User: The target is a glutaredoxin-like protein from Sordariomycetidae.

Target sequence: MLIRCEVPIKENCGLCTKARSVLSDVWDTRPFAFKEIDIIKPEAQGWRDLYDLDVPVIHISKAKAPEEEPKLASQALKLMHRFTPEEVKAKMDAAEKA

Starting minibinder: GSKGYRILDVLFDPKDGRAILDFIDKDGNKRTMAASYDKRKKSVTINLRMFDADPNKLGPKIVVLGYVPDSEMLPVILERFDRFYDEVERRLNQ

Computed backbone of the complex, before any changes:
Amino acid sequence: MLIRCEVPIKENCGLCTKARSVLSDVWDTRPFAFKEIDIIKPEAQGWRDLYDLDVPVIHISKAKAPEEEPKLASQALKLMHRFTPEEVKAKMDAAEKA
Amino acid sequence: GSKGYRILDVLFDPKDGRAILDFIDKDGNKRTMAASYDKRKKSVTINLRMFDADPNKLGPKIVVLGYVPDSEMLPVILERFDRFYDEVERRLNQ
Repeated sequence: MLIRCEVPIKENCGLCTKARSVLSDVWDTRPFAFKEIDIIKPEAQGWRDLYDLDVPVIHISKAKAPEEEPKLASQALKLMHRFTPEEVKAKMDAAEKA
Repeated sequence: GSKGYRILDVLFDPKDGRAILDFIDKDGNKRTMAASYDKRKKSVTINLRMFDADPNKLGPKIVVLGYVPDSEMLPVILERFDRFYDEVERRLNQ
């Protein structure tokens, strides 16, 4: 897998449920490493402070890249709130060429 | 006078009590406002996030802590969008 998606989410989030469905559709044809970040957990404080009103967010990076960090989020390739499979694939393409 | 902004789209998540509003500001920039209603506190928290041509840039987060009467839904957010937008702009200009 060339790409990793790290996804801040929370429970009771209808948009997050839709995001999982979109990502599942993309994965079926273009597999990627996948990590959900539950922003409610204490260890995710930085992500909660940043994205509490904005989840779901997808951070898209090369699979070998360092783990995404909240303090570097302004530099990250990302999609927020709602997105289509085509938008996800376009960001995956951008991450491969970065 | 005229507000000079135009709402493009509204996405409402009733399960989370949250709304995402895409709009054009008075300068013609596409921006996004995220609003959340807390039933316990009876308050709306808003985040005026500028959505520019590069979606990898984050806009400022402006939190408005106001008491909103017991209303659960999109109509309150839409009916009061002008107030929320004006309040956020006022705070940005302080």

All structures and binding effects here are model predictions, not experimental findings.

What does the binder edit P55I do in the first round?

Expert: It is predicted to diminish binding. The binder's loop residue P55 only grazes target K78 and K91, and with isoleucine the binder has no reliable placement. Such faint contacts don't explain the loss.

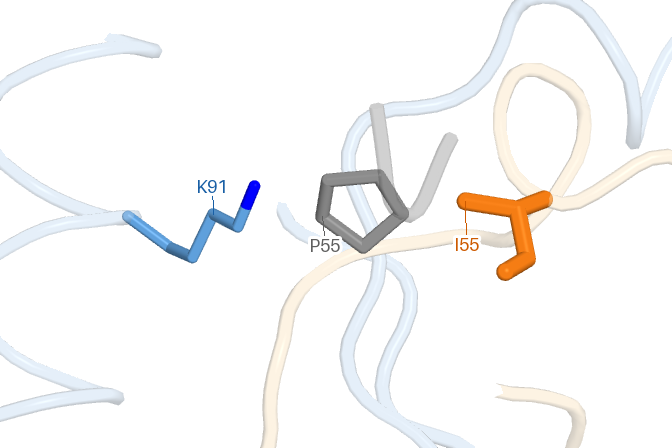
P55I near target K91, with the old side chain gray, the new one orange and target residues blue. These views use one predicted model apiece and draw its polar contacts as dashes; the text counts only contacts that most of the models share.

User: What about R49E, on the binder's fourth strand?

Expert: This is inferior to the starting design by the score. R49 forms a salt bridge with target D54. Glutamate probably turns that attraction into repulsion, and the binding geometry becomes uncertain.

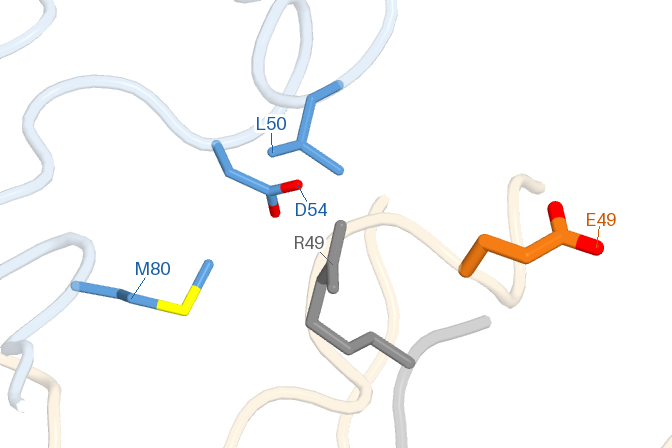
R49E with target L50, D54 and M80.

User: And R49Y?

Expert: Tyrosine is predicted to diminish binding too, and leaves the complex poorly defined. It can form hydrogen bonds, but has no positive charge to pair with target D54.

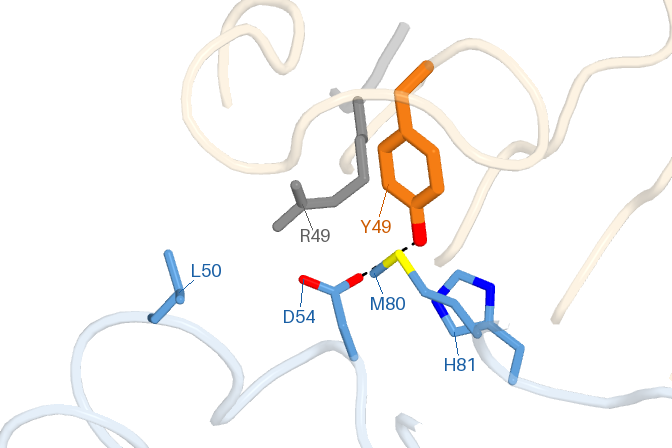
R49Y with target L50, D54, M80 and H81.

User: How does R49V fare together with K61L?

Expert: By the score, the pair is inferior. Besides R49's salt bridge, it removes the lysine on binder strand five that pairs with target D52 and hydrogen-bonds to the backbone of target D49. Hydrophobic side chains can do neither job, though the blame can't be divided between the edits.

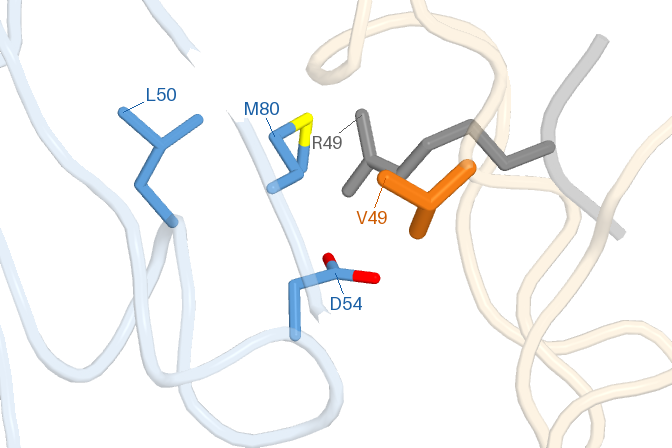
R49V with target L50, D54 and M80.

User: What does R49F do alone?

Expert: It is predicted to diminish binding, and no clear arrangement emerges. Every replacement tried here gives up the positive charge, which suggests that target D54 needs a charged partner more than a bulky neighbor.

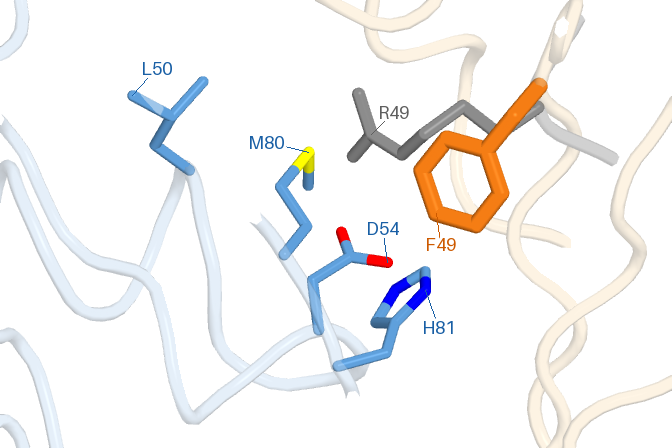
R49F with target L50, D54, M80 and H81.

User: Back in the loop, what about P55V?

Expert: Valine is inferior by the score, with no dependable docking. Like isoleucine, it branches close to the backbone, so it may loosen proline's restraint on the loop without reaching far enough to compensate.

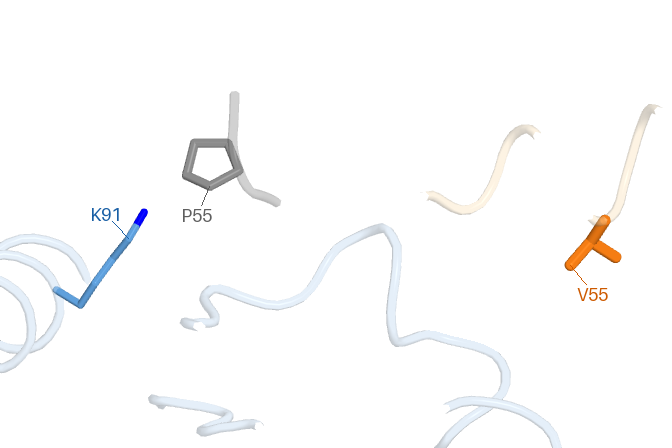
P55V near target K91.

User: The next round combines D16E and N56D. What happens?

Expert: Together they are predicted to diminish binding. Binder D16 forms a salt bridge with target K10, while N56, in another loop, rests against target L77 and hydrogen-bonds to the K78 backbone. One edit lengthens an acid and the other adds a charge. The placement becomes unclear, and either could be responsible.

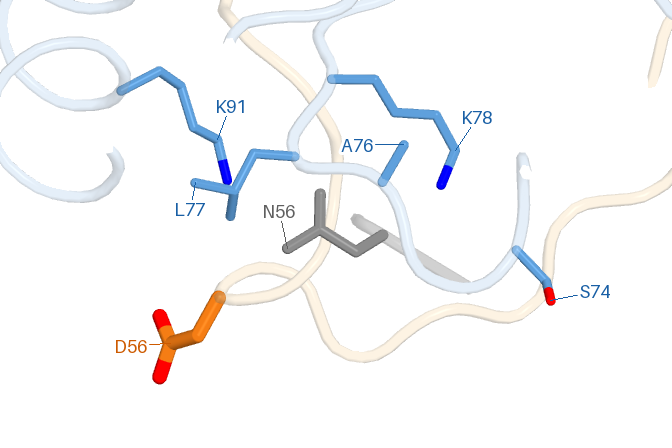
N56D with target S74, A76, L77, K78 and K91.

User: And N56P by itself?

Expert: The score marks it as inferior, and the binder's position is unresolved. Proline has neither a side-chain amide nor a backbone NH, so it probably cannot reproduce asparagine's hydrogen bonding to target K78.

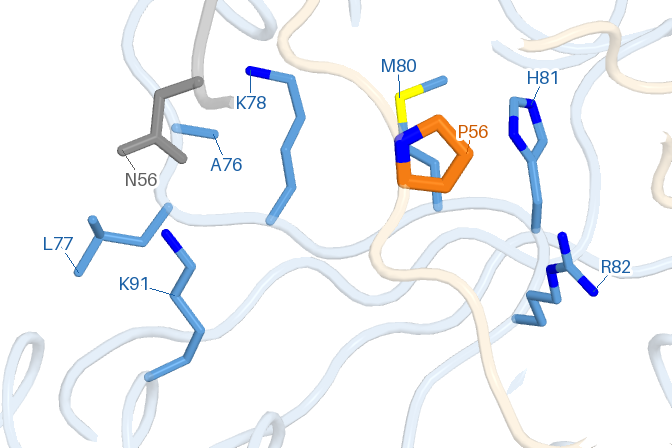
N56P with target A76, L77, K78, M80, H81, R82 and K91.

User: What comes of I20Y with K57N?

Expert: That combination is predicted to diminish binding, without a trustworthy complex. I20, on binder strand two, lies against target H81, whereas the loop residue K57 has no lasting target contact. Tyrosine may crowd H81, but its effect isn't isolated.

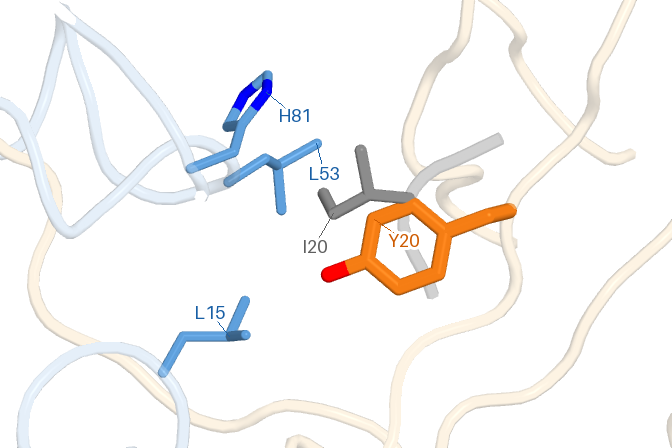
I20Y with target L15, L53 and H81.

User: How about D16F with L58V?

Expert: They give a design that is inferior by the score and uncertainly docked. Phenylalanine cannot keep D16's salt bridge to target K10. On binder strand five, valine has less reach than L58, which nestles against target L50, A73 and K78. Either loss could matter.

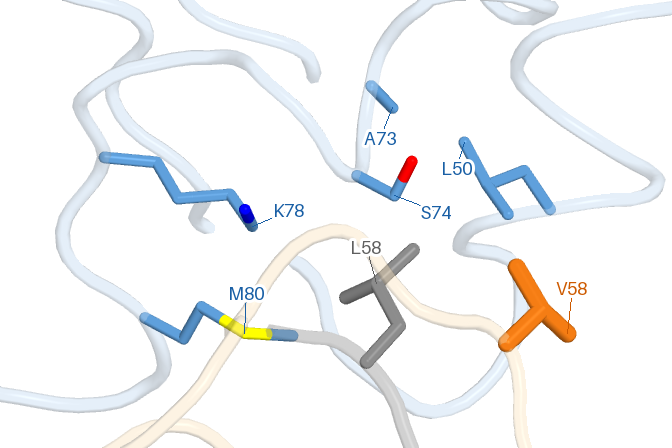
L58V with target L50, A73, S74, K78 and M80.

User: What does D13Q do on the first strand?

Expert: The edit is predicted to diminish binding. Binder D13 hydrogen-bonds to the backbone of target G14 and L15 and leans on L15. A short, negative side chain may suit those backbone groups better than the longer, neutral glutamine, which yields no settled fit.

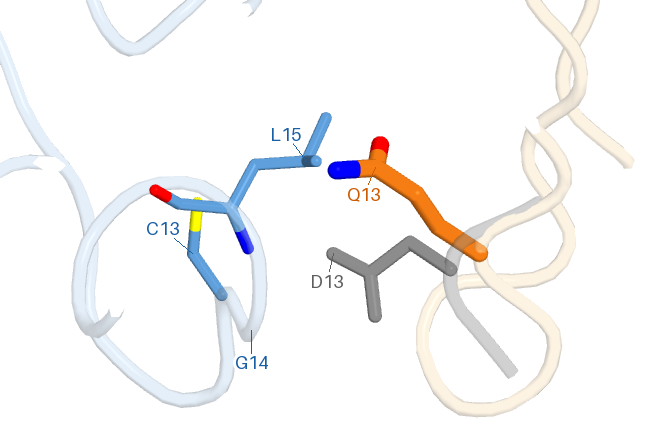
D13Q with target C13, G14 and L15.

User: And A34P, on the third strand?

Expert: It comes out inferior by the score. Binder A34 sits against target L53, and with proline the placement is doubtful. Proline interrupts the hydrogen bonding between strands, so it may distort the sheet facing the target.

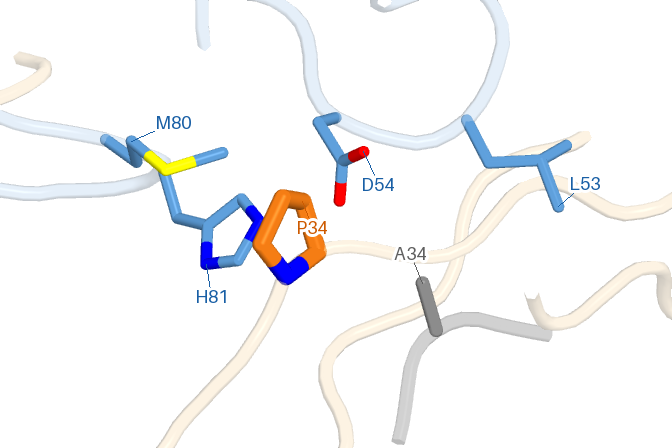
A34P with target L53, D54, M80 and H81.

User: What about N47S, on the fourth strand?

Expert: N47S is predicted to boost binding, and it is carried forward in the best design so far. Binder N47 presses on target L53 and hydrogen-bonds to target D54, while serine only brushes them. Elsewhere, binder D16 gains contact with target C13. The smaller residue may let the surfaces settle together, but the local contacts alone don't explain the gain.

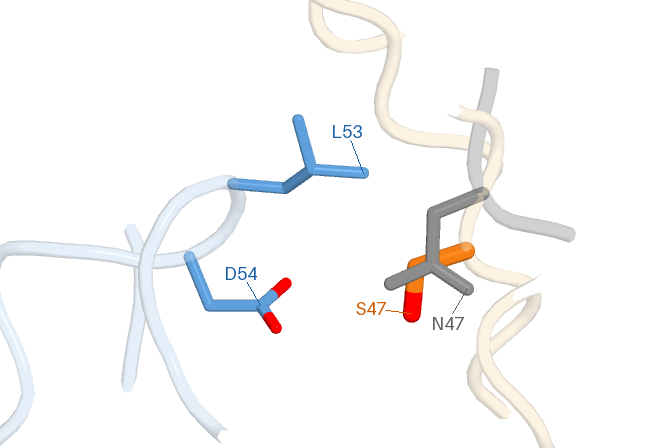
N47S with target L53 and D54.

User: On that background, how do D13T and N56Y fare?

Expert: By the score they are inferior to the best design so far, and the docking is unreliable. Threonine replaces the aspartate bonded to the target's G14 backbone, and tyrosine puts a large ring where N56 meets target L77 and K78. Substitutions at both positions have already lost alone, so either might contribute.

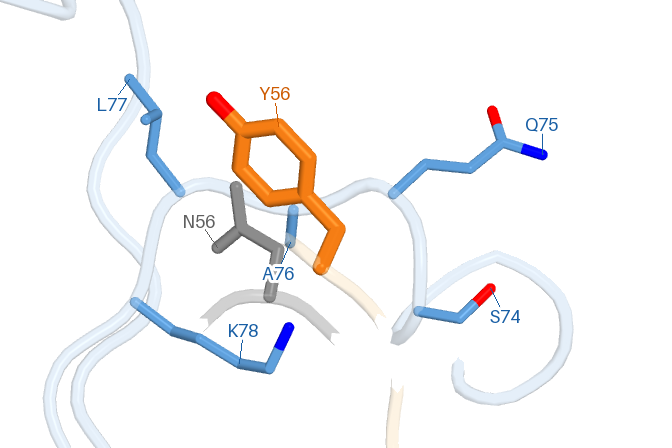
N56Y with target S74, Q75, A76, L77 and K78.

User: And D16N with R18T?

Expert: These edits are predicted to diminish binding, leaving no well-defined complex. Binder D16 loses the charge that pairs with target K10. R18, on binder strand two, lies unfavorably near that lysine, but also rests on target L53 and V55 and hydrogen-bonds to their backbone. Threonine is probably too short for that, although the two effects can't be separated.

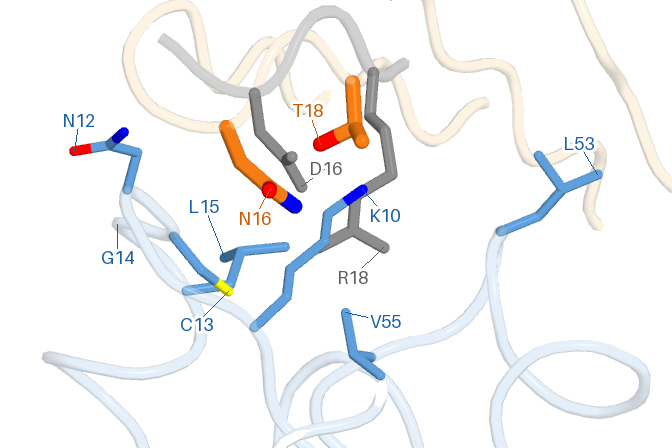
R18T and D16N with target K10, N12, C13, G14, L15, L53 and V55.

User: What happens with K15T and P55F?

Expert: The pair is far superior by the score, and both edits are kept. Binder K15, in a loop, only skims target N12, and T15 makes no persistent contact. Where P55 just grazes target K91, F55 lies against target K78, L79 and M80. Its broad ring plausibly covers surface that isoleucine and valine cannot, though neither edit is tested alone.

The binder also shifts. Its D16 gives up target K10 and C13 and takes over the hydrogen bond to the G14 backbone from binder D13. R49 gains packing and a hydrogen bond to the backbone at target L53.

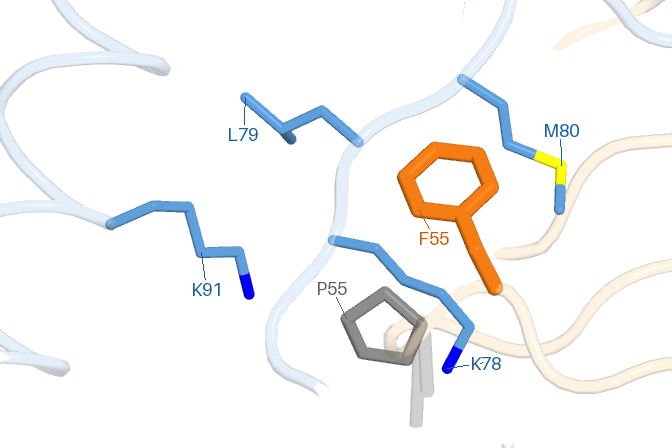
P55F with target K78, L79, M80 and K91.

User: Which design is best overall?

Expert: The one carrying K15T, N47S and P55F. It is far superior to the start by the score, with a confidently predicted interface.

Final sequence: GSKGYRILDVLFDPTDGRAILDFIDKDGNKRTMAASYDKRKKSVTISLRMFDADFNKLGPKIVVLGYVPDSEMLPVILERFDRFYDEVERRLNQ

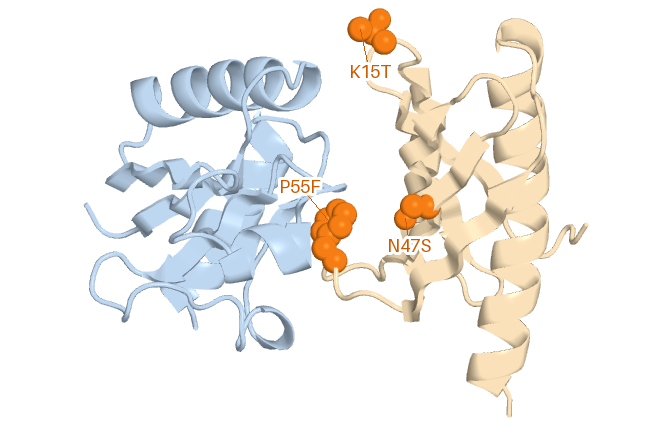
The final complex, with the target pale blue, the binder pale orange and side chains that differ from the start as orange spheres.

User: So what does this target want from a binder?

Expert: The predictions favor matched charges around a patch of close packing. Binder R49 pairs with target D54, binder D9 and D22 with target R82, and binder K30 with target E87. Hydrophobic side chains supply the packing: binder F55 on target K78 to M80, F51 on target D54, M80 and H81, I20 on H81, and L11 on R82. Of these, positions 9, 11, 22, 30 and 51 are never varied.

Polar residues hold the target's backbone, with binder D16 at G14, R18 at V55 and N56 at S74. N56 and the backbone of binder D54 also bond to target K78. At binder position 47, small serine is preferred to asparagine.

The predictions disfavor removing the positive charge at binder position 49, isoleucine or valine at 55, glutamine at 13, and proline at 34 or 56.